# Tuning an antibody against the ParE protein

The target was plasmid stabilization system protein ParE from an unclassified Flavobacterium: MLKSVRWSSFASKDLSNLLDYLEAKWNKKVCLNFIEKLDHSIHQIQINPAQFPYFNASLQIRKCVITKHNSLFYRVTSTRIEILRLYDTRQNPNDFSF

The starting antibody Fv, with heavy (HC) and light (LC) chains each numbered sequentially: VH: EVQLQQSGPELVKPGASVKMSCKASGYTFILAVMHWVKQKPGQGLEWIGYIFVFKGWIKYNEKFKGKATLTSDKSSSTAYMELSSLTSEDSAVYYCARLGTMDYWGQGTLVTVSA VL: DIVMTQSPATLSVTPGDRVSLSCRASQSVSNDLHWYRQKSHESPRLLIKYVSTLESGIPSRFSGSGSGSDFTLSINSVEPEDVGVYYCQNDYNDTYTFGSGTKLEIK

Modelled complex:
Amino acid sequence: MLKSVRWSSFASKDLSNLLDYLEAKWNKKVCLNFIEKLDHSIHQIQINPAQFPYFNASLQIRKCVITKHNSLFYRVTSTRIEILRLYDTRQNPNDFSF
Amino acid sequence: EVQLQQSGPELVKPGASVKMSCKASGYTFILAVMHWVKQKPGQGLEWIGYIFVFKGWIKYNEKFKGKATLTSDKSSSTAYMELSSLTSEDSAVYYCARLGTMDYWGQGTLVTVSA
Amino acid sequence: DIVMTQSPATLSVTPGDRVSLSCRASQSVSNDLHWYRQKSHESPRLLIKYVSTLESGIPSRFSGSGSGSDFTLSINSVEPEDVGVYYCQNDYNDTYTFGSGTKLEIK
Repeated sequence: MLKSVRWSSFASKDLSNLLDYLEAKWNKKVCLNFIEKLDHSIHQIQINPAQFPYFNASLQIRKCVITKHNSLFYRVTSTRIEILRLYDTRQNPNDFSF
Repeated sequence: EVQLQQSGPELVKPGASVKMSCKASGYTFILAVMHWVKQKPGQGLEWIGYIFVFKGWIKYNEKFKGKATLTSDKSSSTAYMELSSLTSEDSAVYYCARLGTMDYWGQGTLVTVSA
Repeated sequence: DIVMTQSPATLSVTPGDRVSLSCRASQSVSNDLHWYRQKSHESPRLLIKYVSTLESGIPSRFSGSGSGSDFTLSINSVEPEDVGVYYCQNDYNDTYTFGSGTKLEIK
């Protein structure tokens, strides 16, 4: 049985901002293609929550690369997978807030 | 597990409207791009439109503009399609599906338009 | 609008045969081409996405090839369970069109 997925308000805002950027720079199809990749990655996390490496082991934060430009940061609890942030992969790690 | 459960068959008269539902379970509904597809008996598949829940984007096949109306309800994880001004040409099975992401299709809703 | 033409309309085969199903688009759809199978009285099921990527749980006897406007679904050894109607579908440039379908039957 797969764990449920919960999006933090920060992660939802990160996604909204990314989609606004992609639509403005490209088009809606690019946005929908990204959603397909994101959805696939979340499903992989649900199948095996521990398959992606820790970004910060002491905070139990794992990093899943969605595209070469975007990574999903999540935590696994006893009951769910928490989507914490969606950051640009090239962004300075010291600037990340969780 | 992701599942799409559609509402039951409808027997309706010409000129009426029908609203059918597609309830999603076991996943993140807000990321859904929910498509609707028509299939007349013994015929092929015809795309009606989609709704992208997160952004509220809706796109219709031009053939179905004015015929079909797509909506969603995030709190119940349910997508809806309403067909208006029904004629015998609208008699078909209607599927909800997540095309182009993960392959999840509902079981279909049979609509029969009969005087 | 992009018209998807499938051939043949019907293909009758013997188990073990190698078969190829053709799908041609009226203009280039890049690699935005997907294949579905619909068995009698069932919903369609995605077999192959983006021309050649097999979906999870689809047997390796299925393969896809092509590019641009000409695409092929191949089954290298047909089994009785492969009976159904096969549809190609494009989602090029936020448009969505299914082909007319190829019915695969066992003789």

All structures and binding outcomes here were computed, not measured.

Round 1. With HC T28D/G100N/M102E and LC D91N, predicted binding was essentially unchanged. HC Asp28 and Glu102 gained hydrogen bonds to the target's Trp7 and His40, while LC Asn91 lacked the old salt bridge to target Lys29. Gains and losses may have cancelled, and the starting antibody remained the working design.

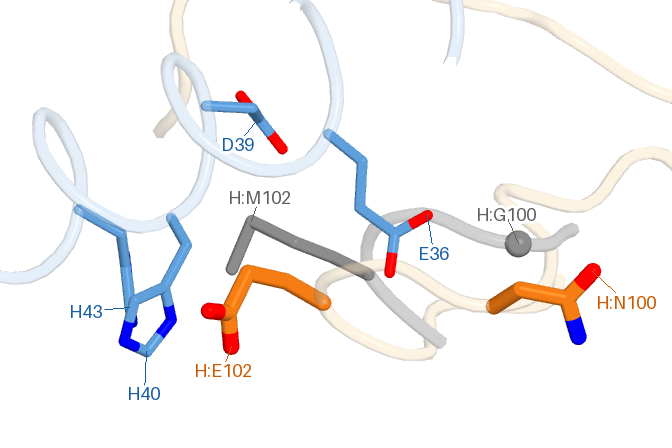
HC M102E/G100N near target Glu36, Asp39, His40 and His43, with old side chains gray, new ones orange and target residues blue. Here and below, any dashes link polar atoms that lie close in one sampled model; the text goes by what most predictions agree on, which may be fewer bonds.

Round 2. HC Y50W/F52G/F54L/R98A sharply reduced predicted binding. The original aromatics had covered a greasy helical patch including target Leu15, Leu19, Leu32 and Ile35, and HC Arg98 had paired with target Asp39. The variant could not be placed reliably, so blame could not be divided.

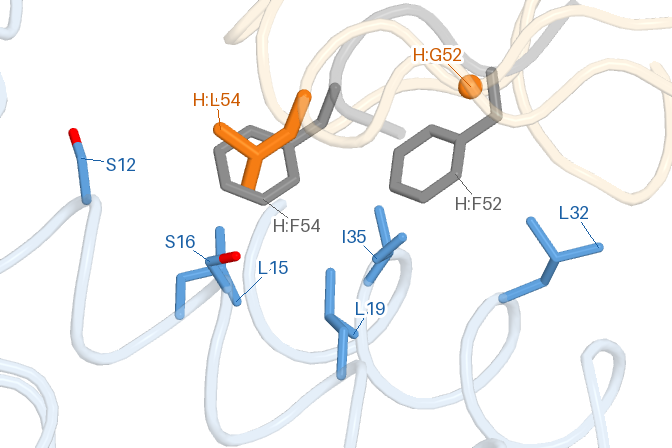
HC F54L/F52G with target Leu15, Leu19, Leu32 and Ile35.

Round 3. For HC F52L/F54Y/M102D and LC D91P, predicted binding was greatly reduced. HC Leu52 no longer reached target Leu19, and HC Tyr54 left target Leu15 while hydrogen bonding to Ser16. HC Asp102 sat near the like-charged target Asp39, and LC Pro91 let go of target Lys29. Any of these could have hurt.

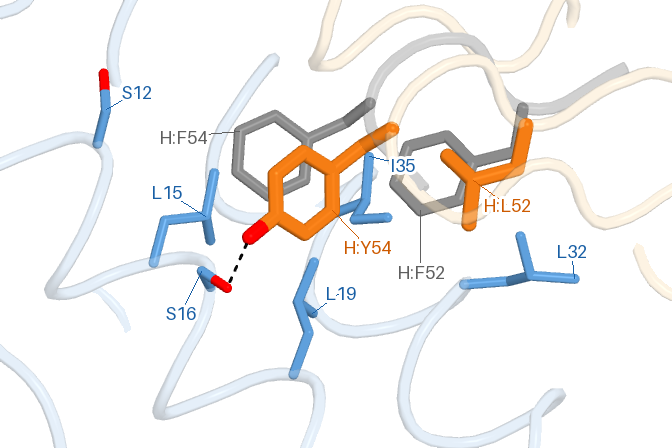
HC F54Y/F52L with target Leu15, Ser16, Leu19, Leu32 and Ile35.

Round 4. HC L31W/M102N also brought a large reduction in predicted binding. HC Trp31 kept target Trp7 but traded Leu38 for Leu15, perhaps too bulky to sit as leucine had. HC Asn102 left target His43 and hydrogen bonded to Asp39, without rescuing the pair.

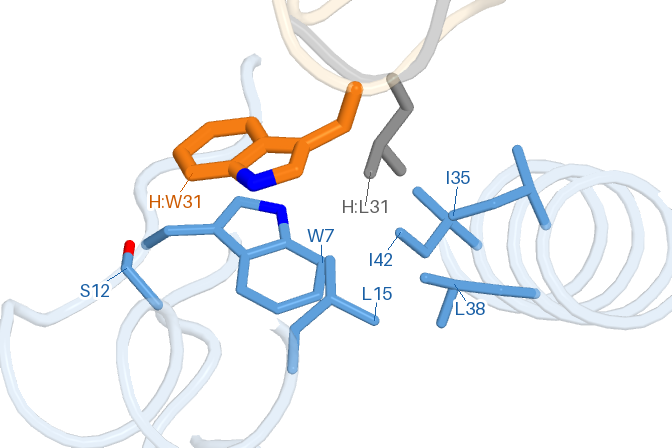
HC L31W among target Trp7, Leu15 and Leu38.

Round 5. Predicted binding was strongly reduced by HC W57Q/M102N. HC Trp57 had lain against target Glu23, Lys28, Cys31 and Leu32, whereas glutamine offered only a hydrogen bond to Lys28. HC Asn102 made no lasting contact, and HC Tyr50 and Phe52 slipped off target Leu32, suggesting that the aromatic cluster had loosened.

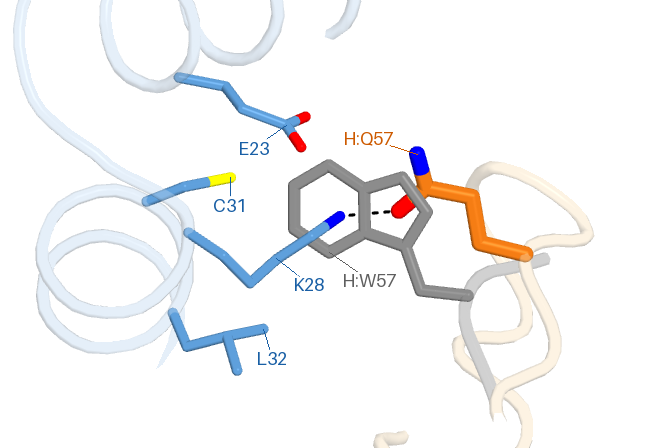
HC W57Q beside target Glu23, Lys28, Cys31 and Leu32.

Round 6. HC F52T/G100K/T101S and LC D94Q left predicted binding about the same. HC Thr52 gave up most of the phenylalanine's packing, but HC Lys100 reached target Lys29, Leu32 and Asn33, HC Ser101 hydrogen bonded to target Glu36, and LC Gln94 met target Lys28 and Lys29. These additions plausibly compensated. Nothing was kept.

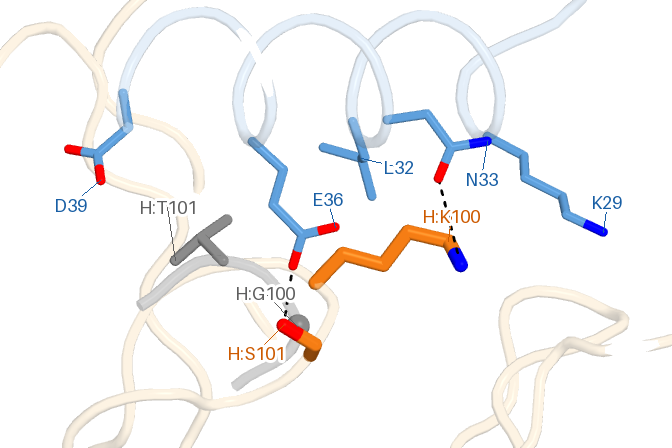
HC G100K/T101S near target Lys29, Leu32, Asn33 and Glu36.

Round 7. After HC L31S/V33R/F52L/Y104N, predicted binding was much reduced, and no trustworthy complex emerged. The replacements shrank HC Leu31 and Phe52, which had covered target Trp7, Leu38, Leu19 and Ile35, and put a charge where HC Val33 had grazed target Leu32. That probably suited the nonpolar surface poorly.

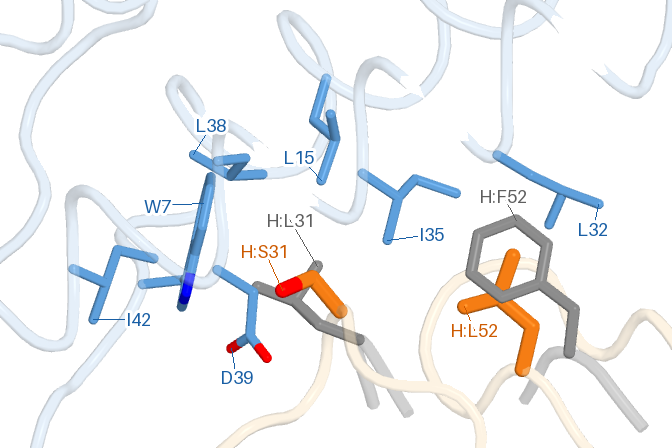
HC L31S/F52L with target Trp7, Leu32, Ile35 and Leu38.

Round 8. HC V33I/R98K improved predicted binding. Valine had only brushed target Leu32 and Ile35, but HC Ile33, one carbon larger, packed against both. HC Lys98 preserved the salt bridge to target Asp39. Better hydrophobic filling seemed the likelier cause, though neither replacement was tried alone. This became the working design.

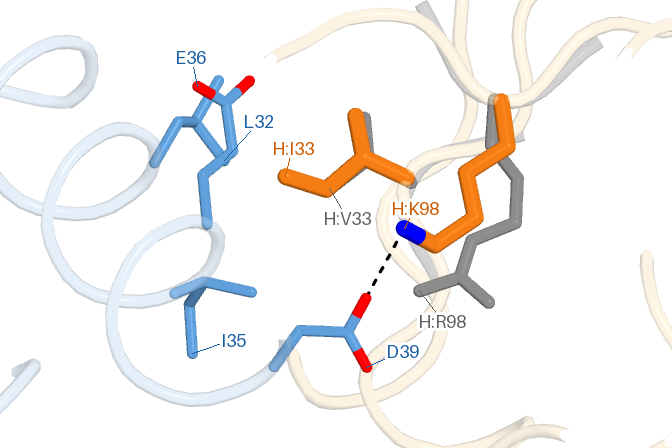
HC V33I/R98K facing target Leu32, Ile35 and Asp39.

Round 9. With HC F54Y/Y104M, predicted binding was reduced. HC Tyr54 held target Leu15 and Leu19 but lost Ser12 and Ser16, so the added hydroxyl may have shifted the ring. HC Met104 dropped a faint contact with target His43, and HC Ile30 and Leu31 came away from target Trp7.

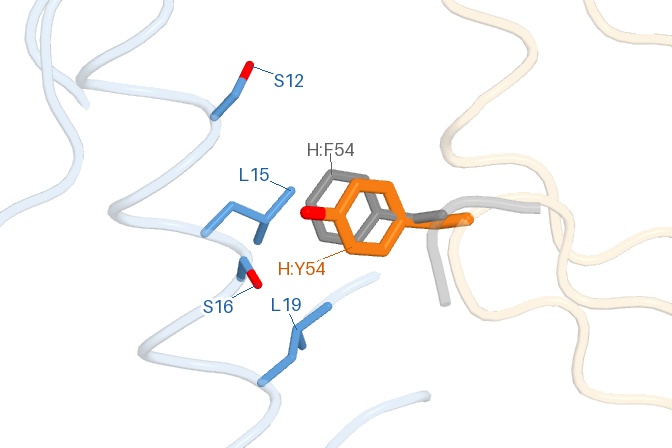
HC F54Y along target Ser12, Leu15, Ser16 and Leu19.

Round 10. HC I30M/G100V and LC D91S/N93R improved predicted binding. Where glycine had made little contact, HC Val100 packed on target Leu32, and its backbone and that of HC Thr101 hydrogen bonded to target Glu36. This closer fit may have outweighed the salt bridge lost at LC Ser91, which kept its backbone bond to target Lys29. HC Met30 still lay against target Trp7, and LC Arg93 remained peripheral. All four joined the working design.

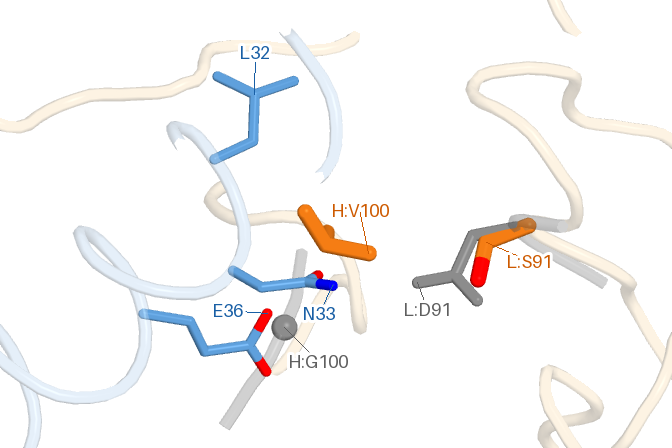
HC G100V and LC D91S, with the old binder laid onto the new pose and target Leu32, Asn33 and Glu36 drawn.

Round 11. Predicted binding was effectively unchanged by HC T28S/L31I/L99N and LC S91N, so none was adopted. HC Ser28 and Asn99 added hydrogen bonds to target Trp7 and Asp39, and HC Ile31 kept target Leu38. However, backbone bonds to target Glu36 and Lys29 disappeared, apparently making an even trade.

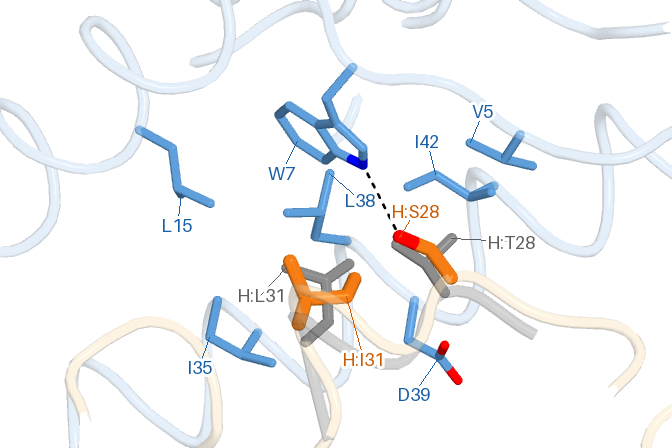
HC L31I/T28S near target Val5, Trp7, Leu38 and Asp39.

Round 12. HC Y27H and LC Y50F left predicted binding unchanged, and the working design stood. The HC tyrosine had only skimmed target Asp39, and the LC one target Asn33 and Glu36. Neither replacement held a contact, consistent with both positions contributing little.

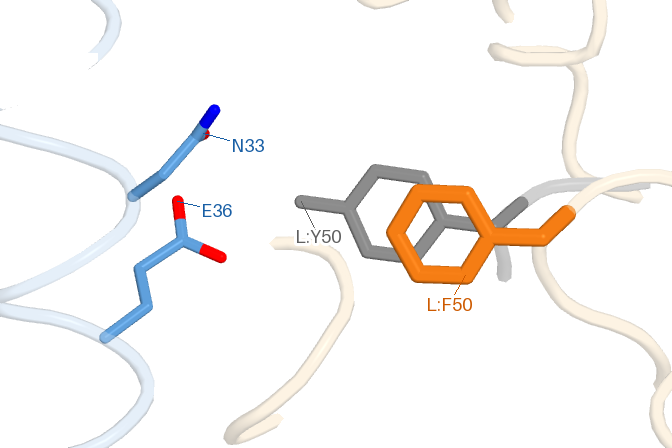
LC Y50F near target Asn33 and Glu36.

Round 13. HC L31I/W57S reduced predicted binding steeply. HC Ile31 retained target Ile35 and Leu38, while HC Ser57 exchanged the tryptophan's broad packing for a hydrogen bond to target Lys28. Since isoleucine had been tolerated in round 11, losing the ring was the likelier problem.

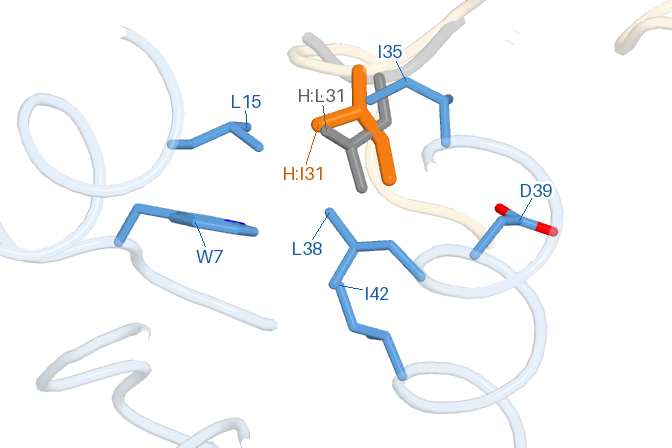
HC L31I beside target Ile35, Leu38 and Asp39.

Round 14. With HC K98N and LC Y92F, predicted binding was roughly unchanged, and the pair was set aside. HC Asn98 lost the salt bridge to target Asp39, and LC Phe92 a marginal touch on target Lys29. LC Tyr50 took up target Glu36 as the HC backbone bonds let go. The salt bridge seemed dispensable here.

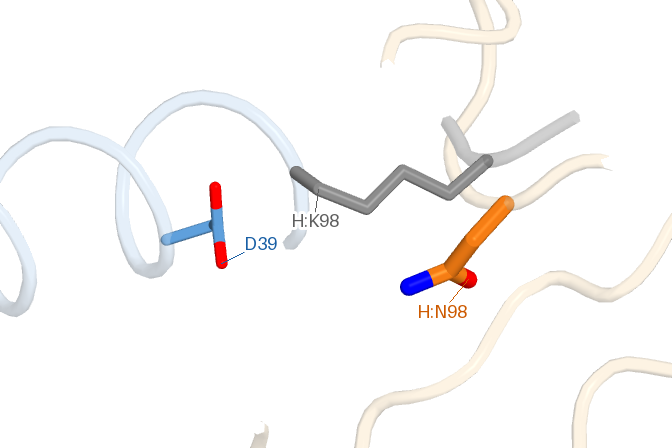
HC K98N opposite target Asp39.

Round 15. A large reduction in predicted binding followed HC I33F/L99F/T101N and LC R93E. HC Phe33 still touched target Leu32 and Ile35, but HC Tyr50, Phe52 and Trp57 all lost Leu32, suggesting crowding. HC Phe99 left target Glu36 and Asp39, and HC Asn101 formed no hydrogen bonds to Glu36. LC Glu93 stayed on the fringe.

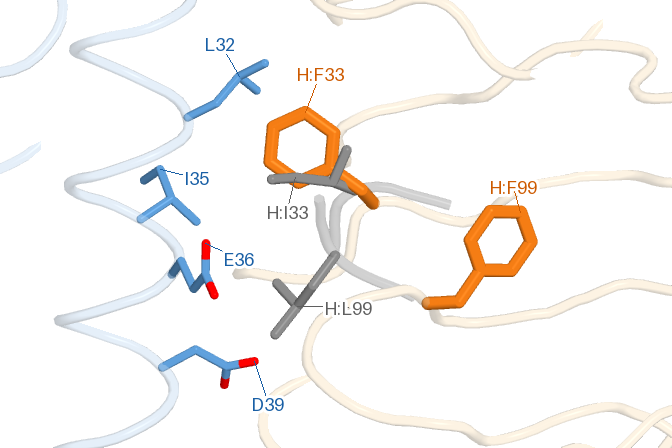
HC I33F/L99F with target Leu32, Ile35, Glu36 and Asp39.

Round 16. HC T28E/F54L and LC D32V/Y92R reduced predicted binding. HC Leu54 only grazed target Leu15 and Leu19, where phenylalanine had packed well, and the backbone bonds to target Glu36 vanished. The other replaced positions made little contact before or after, pointing tentatively to the missing ring.

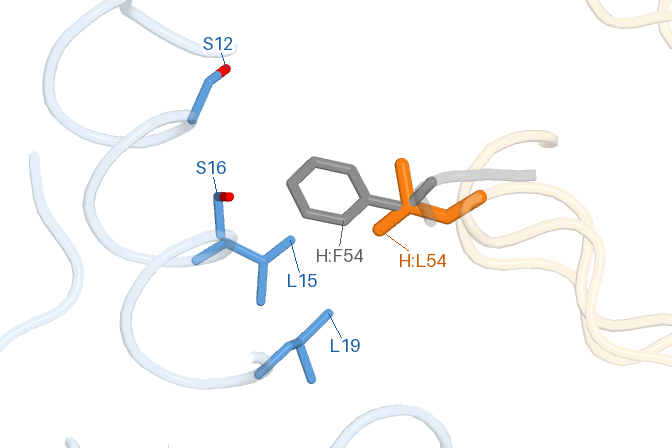
HC F54L beside target Leu15, Ser16 and Leu19.

Round 17. Predicted binding was reduced with HC Y27P/F52L. HC Leu52 kept target Leu32 and Ile35 but again fell short of Leu19. HC Pro27 hardly touched the target, though it may have reshaped its loop. HC Trp57 also lost target Leu32, and the salt bridge from HC Lys98 broke.

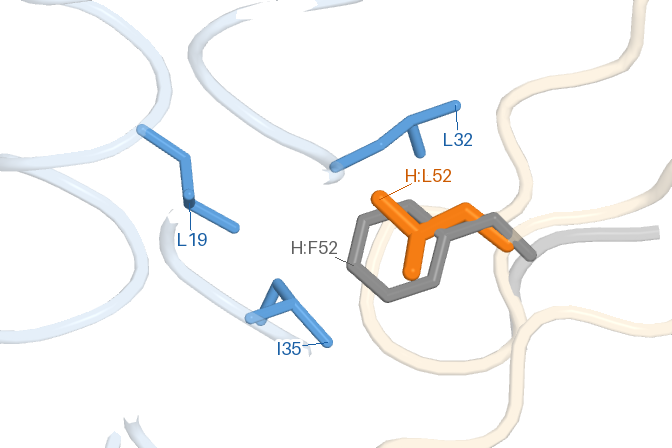
HC F52L with target Leu19, Leu32 and Ile35.

Round 18. For HC L31V/F52L/L99F and LC D94I, predicted binding was heavily reduced. HC Val31 shifted from target Ile35 and Leu38 to Trp7 and Asp39, HC Leu52 held only target Ile35, and HC Phe99 scarcely met target Glu36. New packing by LC Ile94 on target Lys28, Lys29 and Leu32 apparently could not compensate.

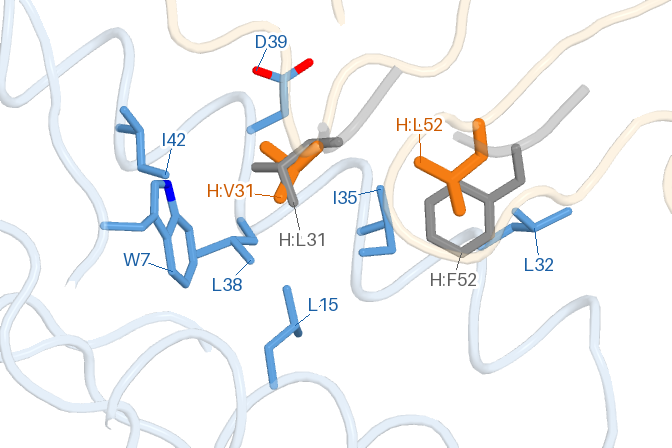
HC L31V/F52L with target Trp7, Leu32, Ile35 and Leu38.

The best design was the one from round 10, carrying HC I30M/V33I/R98K/G100V and LC D91S/N93R. It had a confidently modelled interface and improved predicted binding over the start.

Its sequence: VH: EVQLQQSGPELVKPGASVKMSCKASGYTFMLAIMHWVKQKPGQGLEWIGYIFVFKGWIKYNEKFKGKATLTSDKSSSTAYMELSSLTSEDSAVYYCAKLVTMDYWGQGTLVTVSA VL: DIVMTQSPATLSVTPGDRVSLSCRASQSVSNDLHWYRQKSHESPRLLIKYVSTLESGIPSRFSGSGSGSDFTLSINSVEPEDVGVYYCQNSYRDTYTFGSGTKLEIK

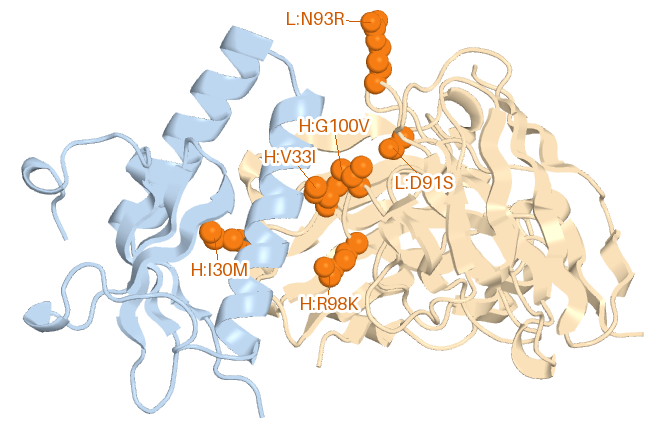
The whole final complex, with the target pale blue, the binder pale orange and side chains differing from the start as orange spheres.

The predictions favored broad hydrophobic coverage of ParE's helices: HC Phe54 on target Leu15 and Leu19, HC Phe52 spanning target Leu19, Leu32 and Ile35, and HC Trp57 over target Lys28, Cys31 and Leu32. Around these rings they favored moderate aliphatic side chains, with leucine or isoleucine at HC 31 by target Leu38, and HC Ile33 and Val100 on target Leu32.

Polar contacts looked more negotiable. The best design hydrogen bonded to target Glu36 through HC Val100 and Thr101 and paired HC Lys55 with target Asp20, but salt bridges to target Asp39 and Lys29 could each be lost without an overall predicted penalty.

The replacements to avoid, all judged in combinations, were small polar residues at HC 57, tyrosine or leucine at HC 54, leucine at HC 52, and large rings at HC 31, 33 or 99. Removing the HC 52 ring was tolerated only once, alongside new contacts elsewhere.